# Fitting a minibinder to the mixed surface of YbeY

A binder at this site on the endoribonuclease YbeY from Myxococcia faced two chemical demands at once. It had to cover aliphatic and aromatic side chains on a sheet and a neighbouring helix, while accommodating the charges and exposed backbone among them. Burying the first kind of surface generally pays, whereas burying the second without a partner is costly.

Nothing here was measured; all structures and outcomes were computed.

Target sequence: MTVCLAIAPGGAGLPAAAAKRLRARARRLLGAVGENRSELSIALVDDARMCALNTEWRGKRRTTDVLAFPLREGEGADHCRGLLGDVVIGVETARRRARSRHRALDDELARLLVHGVLHLLGFDHVRESEARAMRAEERRLLRLVRCDGPAQRWR

Starting 90-residue minibinder: MKKEFKAFTSNTFKKDIDPFSPARAIVDDDKLTLEILDDDGKVIEKIDLKNVKVVVDGKAKNDDDSNWGALKAFSKDKKLLLAVIVAIEQ

Co-folded model of the target and the binder:
């Protein structure tokens, strides 16, 4: 499995050690979902870049915390050589939400990562039944990926 | 003869690139080329489309539906040559 993680210039502000921890959790996540031969791309961006992504095509001048761009959907999906796609995480928004929820940033990033990867795997939450299934899978996967670091606290 | 897409860079398409920076994808049917240009108009990727199939499909997923998708170029033996995130008009 391959996890590519990139930080956009101009300050997502995430320390290298935290980026390393997130990458390690992503590798564990891919193992937990049976994607041992797959590639995942993670991009860590600031609010300005996330807002630009939302503004360009939806007319919304706001940021969000996570976007997913799957490669395994549509025509030619069978030939994408194990590329899952991209998960884009707004680190500044994630930091604010972690503070408001009294949660470590590492834990908030892990939640967003799991959410994004489930979207790459085809989960959705438009219908209530889909939302319930996705929430259940999110809870399962978070338990599997969060227990790696000595500084990690859950609950 | 030319079809242009708003695009974004990503590490899926090119390693060691500033991720999710504005870009453009230009498919030129007369020249049989696919070019990816950065925000300054510099060509950062170019593919000869002779014996290459180009498809545009898929959507980004988030809590708000979006009109992003992927432009994918496949060789005649169905090997993925390039995938680029692009805007899809609705």
């Amino acid at each position: 499995m391959t996890v590519c993680l990139a930080i956009a210039p101009g300050g997502a502000g995430l320390p290298a050690a935290a980026a390393k921890r997130l990458r390690a959790r992503a590798r564990r996540l891919l193992g937990a979902v049976g994607e041992n031969r797959s590639e995942l791309s993670i991009a860590l961006v600031d609010d300005a870049r996330m807002c630009a992504l939302n503004t360009e095509w939806r007319g919304k001048r706001r940021t969000t915390d996570v976007l997913a761009f799957p490669l395994r959907e549509g025509e030619g999906a069978d030939h994408c050589r194990g590329l899952l796609g991209d998960v884009v995480i707004g680190v500044e928004t994630a930091r604010r939400r972690a503070r408001s929820r009294h949660r470590a940033l590492d834990d908030e990033l892990a939640r967003l990562l799991v959410h994004g990867v489930l979207h790459l795997l085809g989960f959705d939450h438009v219908r209530e039944s889909e939302a319930r299934a996705m929430r259940a899978e999110e809870r399962r996967l978070l338990r599997l990926v969060r227990c790696d670091g000595p500084a990690q606290r859950w609950r | 003869m030319k079809k242009e897409f708003k695009a974004f860079t990503s590490n899926t398409f090119k390693k060691d690139i500033d991720p999710f920076s504005p870009a453009r994808a230009i498919v030129d049917d007369d020249k049989l080329t696919l070019e990816i240009l950065d925000d300054d108009g510099k060509v950062i990727e170019k593919i000869d489309l002779k014996n290459v199939k180009v498809v545009v499909d898929g959507k980004a997923k988030n809590d708000d539906d979006s009109n992003w998708g992927a432009l994918k170029a496949f060789s005649k033996d169905k090997k993925l040559l390039l995938a680029v995130i692009v805007a899809i008009e609705q």

Each variant was made from, and compared with, the best design so far, called the template. Replacements always refer to the binder.

## K15→N, A60→I, N62→S and F74→H

Under these replacements, predicted interaction with the target was strongly disfavoured. Binder K15 had formed a salt bridge with target E39, while N62 had touched target L67, F74 had covered target G76, H79 and C80, and A60 had only grazed the surface. The variant could not be placed reliably, so the damage could not be traced to one change.

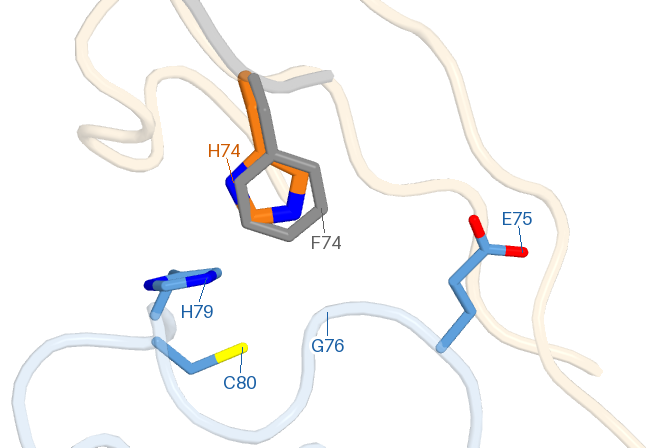
F74→H laid onto the earlier pose near target G76, H79 and C80, with the old side chain gray, the new one orange and target residues blue. The close-ups each come from a single predicted structure, whose polar contacts are dashed; the discussion ignores those that don't recur across predictions.

## F20→Y and W68→L

Against the template, this pair was computed to be weaker. The tyrosine hydrogen-bonded to target D86 but lacked the phenylalanine's contact with target F69. Leucine at 68 kept target L53 and F69 but no longer reached target W57. The new polar bond apparently did not repay the lost aromatic packing.

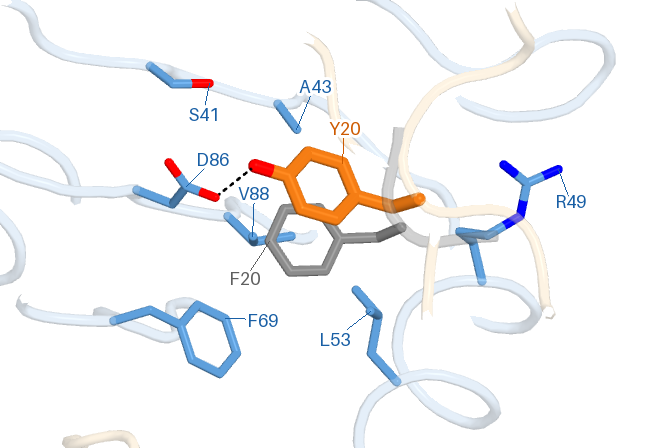
F20→Y among target A43, R49, L53, F69, D86 and V88.

## F20→M, V55→T, N67→D and A70→K

Here the prediction was for better binding, and the variant became the template. The flexible methionine in strand 2 kept target L53 and V88, exchanging target A43, F69 and D86 for V45 and R49. In strand 6, where alanine had scarcely reached the target, binder K70 lay along target F69 and L71 and paired with target D86. Lysine plausibly suited this spot because it offers a hydrocarbon stem and a charged tip.

Binder T55 still touched target E75, and binder D67 settled against target W57. Binder N62 gained hydrogen bonds to target H115 and the V66 backbone, though binder D64 lost target R58. No replacement could be credited alone.

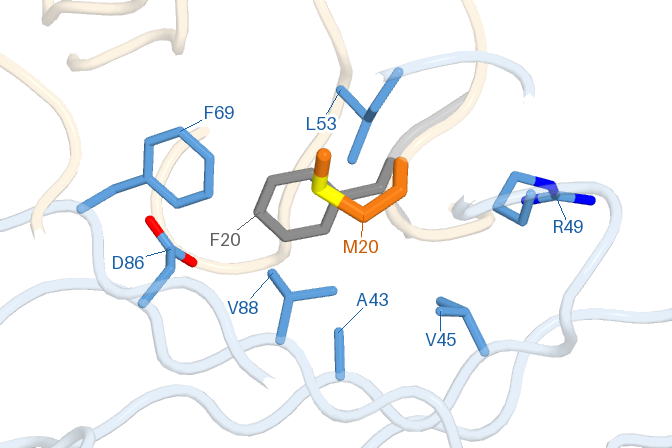
F20→M beside target V45, R49, L53 and V88.

## P19→H and D57→N

Predicted binding by this variant trailed that of the template. The loop proline had nestled against target A6, I7, A8 and A43; histidine kept only A6 and added a hydrogen bond to target S41. Binder N57 preserved the aspartate's bond to the target E75 backbone while removing a like-charge approach. That seemed benign, making the proline the likelier loss.

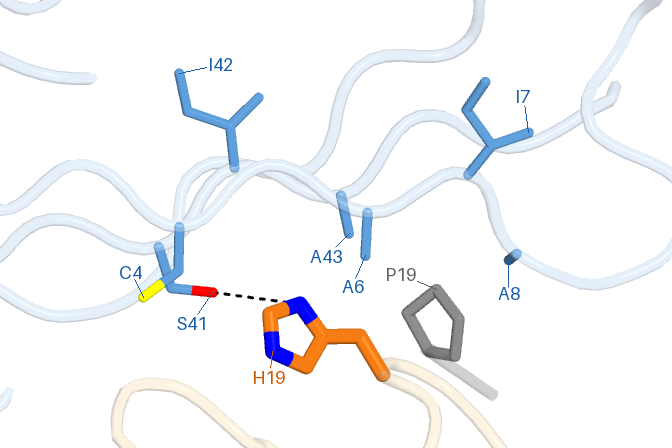
P19→H near target A6, I7, A8, S41 and A43.

## D18→E and D57→F

This variant was modelled as a weaker binder than the template. Although its charge was unchanged, binder E18 lost the salt bridge to target R49, suggesting that side-chain length mattered. Binder F57, in strand 5, rested on target E73 and G74 but could not hydrogen-bond to the E75 backbone.

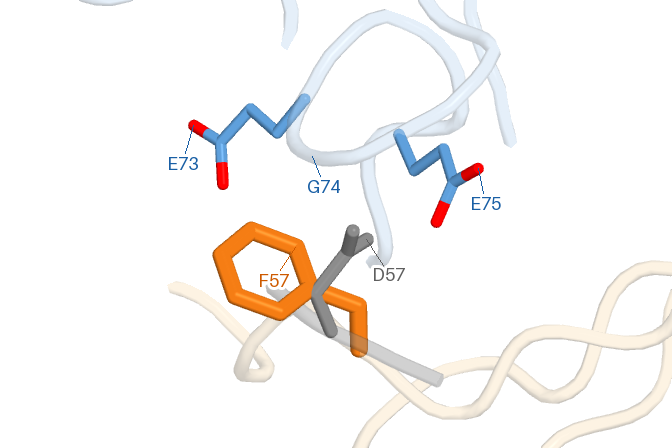
D57→F against target E73, G74 and E75.

## N11→L, D57→L, N62→Q and D64→N

With these changes, interaction was predicted to be disfavoured. Binder L11 found new packing on target C4, L5 and A6, but L57 gave up the bond to the target E75 backbone. The longer glutamine at 62 lost the bonds to target V66 and H115, and position 64 remained disengaged. Added nonpolar contact seemingly failed to offset the missing hydrogen bonds.

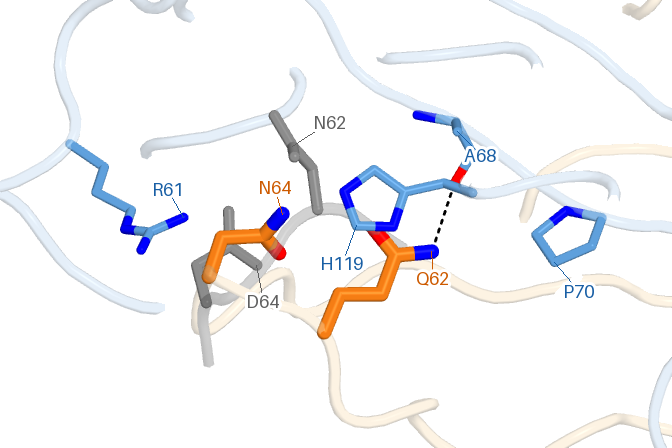
N62→Q and D64→N, with the old binder laid onto the new pose, near target R61, A68, P70 and H119.

## K6→V, S10→Y, A60→E and D63→Y

Relative to the template, the computed result was much weaker, with no trustworthy complex. Binder K6 had paired with target E56, S10 had hydrogen-bonded to target D86, and A60 had touched target F69; D63 had been peripheral. A lost salt bridge, crowding near the target's D86 or an acid against its F69 could each have contributed.

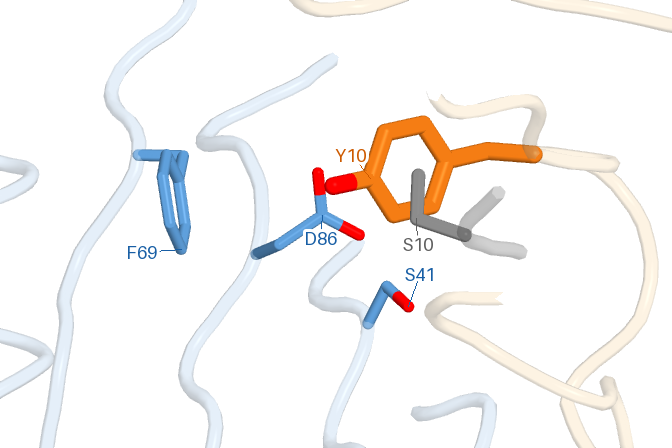
S10→Y laid onto the earlier pose beside target S41, F69 and D86.

## M20→W, K53→H, D64→S and W68→S

This combination was expected to bind worse. Tryptophan at 20 reached target A8 and A43 but abandoned V45 and L53. Serine at 68 traded packing on target L53 and W57 for a backbone hydrogen bond. Binder H53 made a hydrogen bond to target E75 in place of a salt bridge, and S64 contacted nothing steadily. Uncovering target L53 from both positions was a plausible cost.

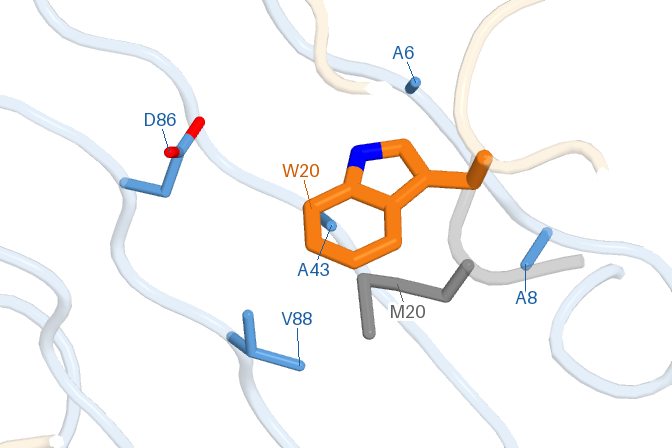
M20→W, with the old binder laid onto the new pose, near target A8, A43 and V88.

## F8→M, N62→L, W68→L and A87→L

Modelled binding fell far behind the template's, and no dependable pose emerged. Binder F8, W68 and A87 had together covered the target's A52, L53, W57 and F69, while N62 had supplied hydrogen bonds. All the incoming residues were hydrophobic, so that property alone was evidently insufficient.

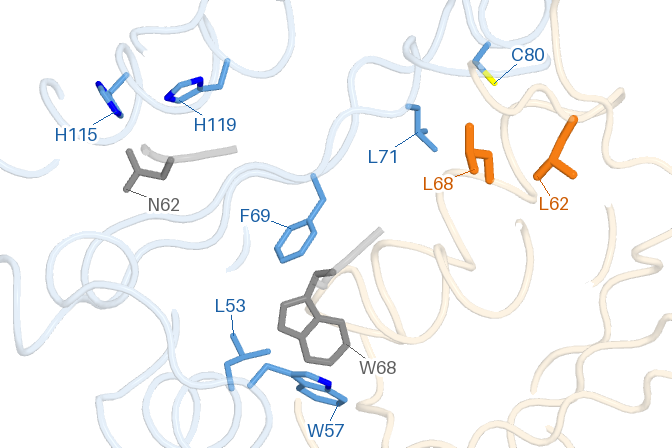
W68→L and N62→L laid onto the earlier pose, with target L53, W57, F69, H115 and H119.

## D18→T and L80→N

This variant was a much weaker predicted binder, and its placement was uncertain. Threonine removed the charge that had paired with target R49, and asparagine put an amide where binder L80 had packed on target C80. The old contacts did not fully explain so large a drop.

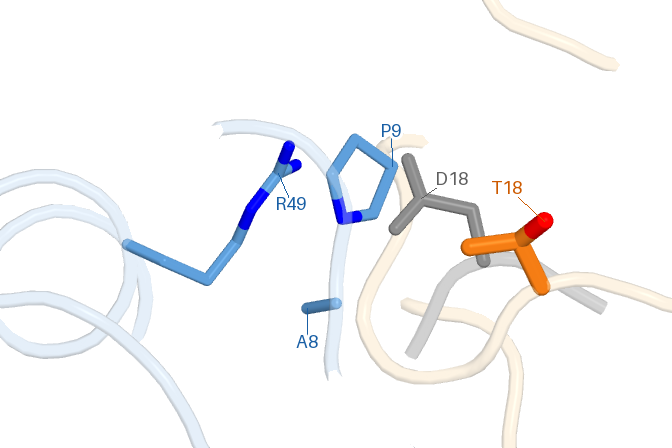
D18→T near target A8, P9 and R49.

## S10→V and D18→L

Under this pair, modelled interaction was disfavoured. Valine touched target D86 without the serine's hydrogen bond, and leucine lost the salt bridge to target R49 while only brushing target P9. Binder T12 also released target L71 and D86. These loop positions appeared to be better served by polar groups.

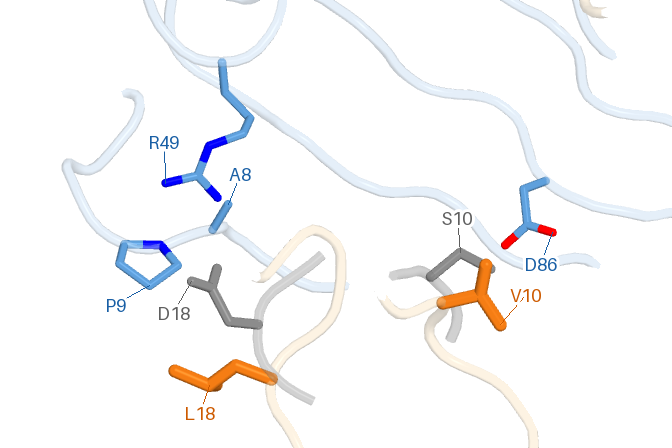
D18→L and S10→V with target P9, R49 and D86.

## K53→E and D64→V

Compared with the template, predicted binding was weaker. Reversing the charge at binder position 53 turned a salt bridge with target E75 into a close approach between acids. Binder V64 merely grazed target R62, so the charge reversal was the more likely cause.

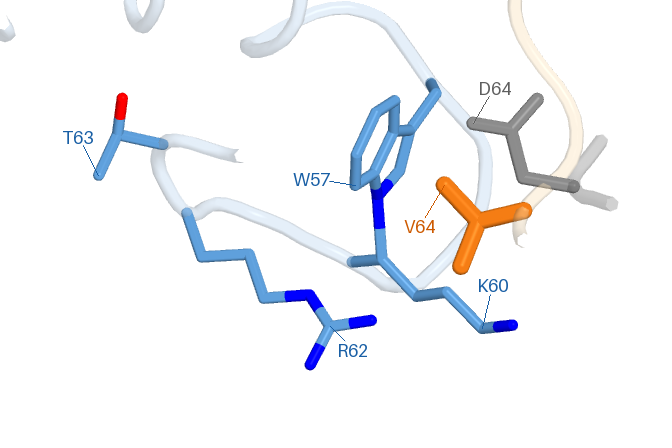
D64→V near target W57, K60, R62 and T63.

## M20→F and I85→L

The calculation gave far worse binding and no credible pose. Binder M20 had packed on target V45, R49, L53 and V88, and I85, in strand 7, on target F69. Since phenylalanine had been accommodated in the starting design, suspicion fell on the leucine or the combination, though the contacts could not settle it.

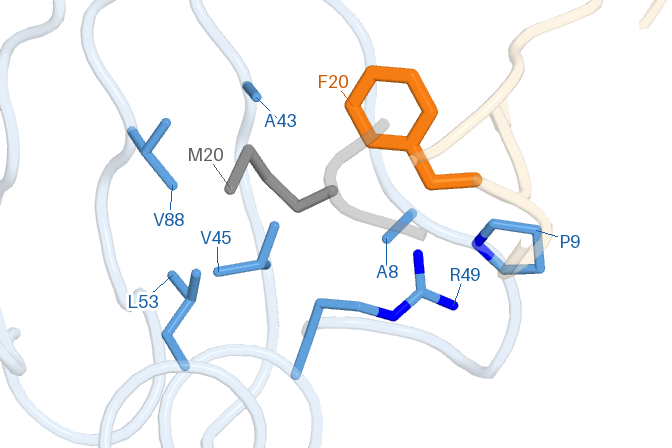
M20→F laid onto the earlier pose among target V45, R49, L53 and V88.

## D57→I, D63→Y, F74→L and I85→M

Computed binding lagged far behind that of the template, with no reliable arrangement of the chains. Isoleucine could not supply the aspartate's bond to the target E75 backbone. The variant also altered side chains that had covered target H79, C80 and F69, and enlarged peripheral binder position 63, leaving the cause unresolved.

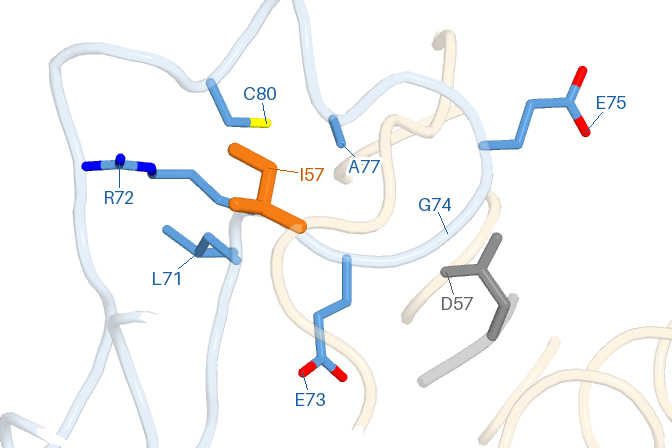
D57→I laid onto the earlier pose beside target E73, G74 and E75.

## D57→R and W68→E

This variant was predicted to be a far weaker binder, and its pose shifted. Binder R57 hydrogen-bonded to the backbone of target E73 instead of E75. Binder E68 made no lasting contact where tryptophan had covered target L53, W57 and F69. Offering an acid to that hydrophobic patch probably helped displace the binder.

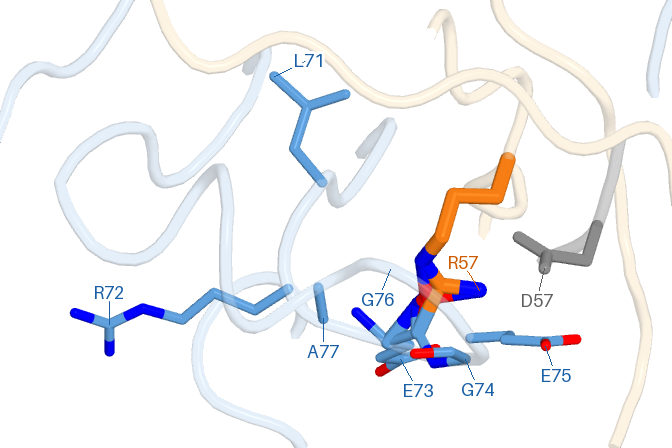
D57→R near target E73, G74 and E75.

## T12→K and K61→Y

These replacements strongly disfavoured the computed interaction, leaving no convincing pose. Binder T12 had packed on target L71 and hydrogen-bonded to target D86. Binder K61 had bonded backbone to backbone with target A68, touched target P70 and H119, and paired with target E73 and D124. Tyrosine could not reproduce those salt bridges, and lysine may have been too long at 12.

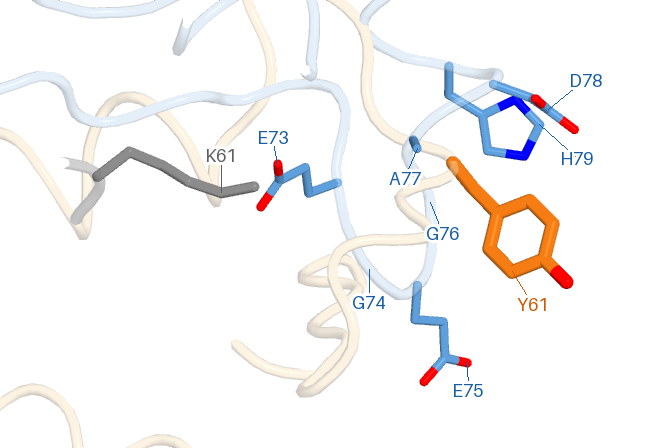
K61→Y laid onto the earlier pose near target E73, G74 and E75.

## F8→Y, M20→F, D67→N and S75→T

Against the template, this set was modelled as weaker. Binder Y8 kept target L53 and exchanged A52 for R49, while F20 gained target A43 but lost V88. Binder N67 let go of target W57, and T75 stayed out of contact. Binder T12 also lost target L71 and D86, so the cost may have been spread across the interface.

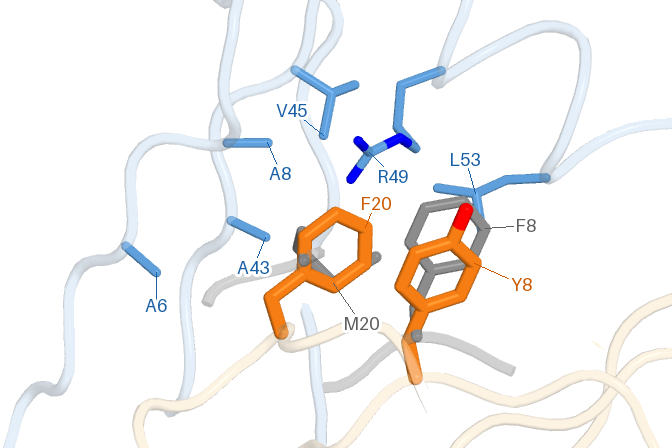
M20→F and F8→Y, with the old binder laid onto the new pose, near target A43, V45, R49 and L53.

## S75→D and E89→K

This pair was predicted to bind better and became the template. Binder K89 packed on target W57, where glutamate had made no steady contact; lysine can lay its stem and charge against an indole ring. Binder D75 remained out of contact, so any effect was presumably indirect. Elsewhere, binder K53 added packing on target E75 and binder D57's like-charge approach disappeared, although binder F74 lost target H79. Neither replacement was tested alone.

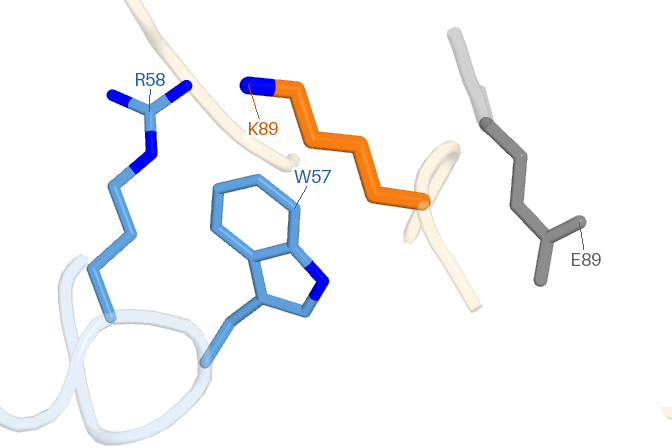
E89→K beside target W57 and R58.

## What the predictions favoured

The best design carried F20→M, V55→T, N67→D, A70→K, S75→D and E89→K. Its predicted binding was far better than that of the start, and its interface was modelled with confidence.

Final sequence: MKKEFKAFTSNTFKKDIDPMSPARAIVDDDKLTLEILDDDGKVIEKIDLKNVKVTVDGKAKNDDDSDWGKLKAFDKDKKLLLAVIVAIKQ

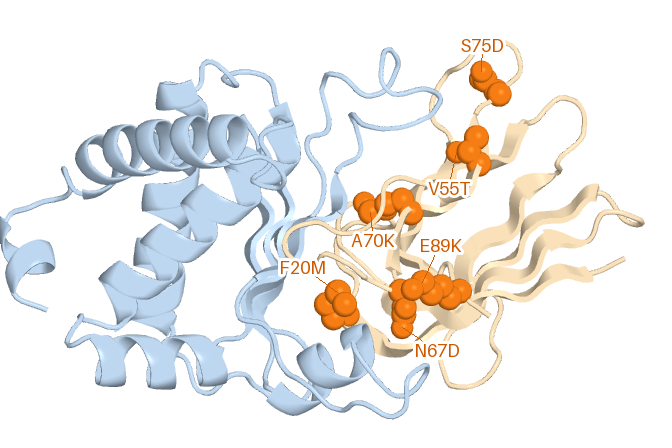
The final complex, with the target pale blue, the binder pale orange and side chains that differ from the start as orange spheres.

Because replacements always came in groups, the preferences at individual positions remained inferences. The predictions favoured a hydrophobic centre, with binder F8, M20, W68 and I85 covering target V45, L53, F69 and V88, and compact P19 against the target's small alanines.

Around that centre they favoured lysines at binder positions 6, 15, 53, 61 and 70, facing target E56, E39, E75, E73 and D86 respectively, and another at 89 against target W57. Short polar side chains suited the hydrogen-bonding sites: binder S10 and T12 for target D86, D57 for the target E75 backbone, and N62 for target H115 and the V66 backbone. Aspartate also remained preferred at binder position 18, although its salt bridge was absent from the final model.

The changes to avoid, on these predictions, were shrinking or charging binder W68, returning an aromatic ring to position 20, putting an acid at 53, and exchanging short hydrogen-bonding residues for longer or greasier ones.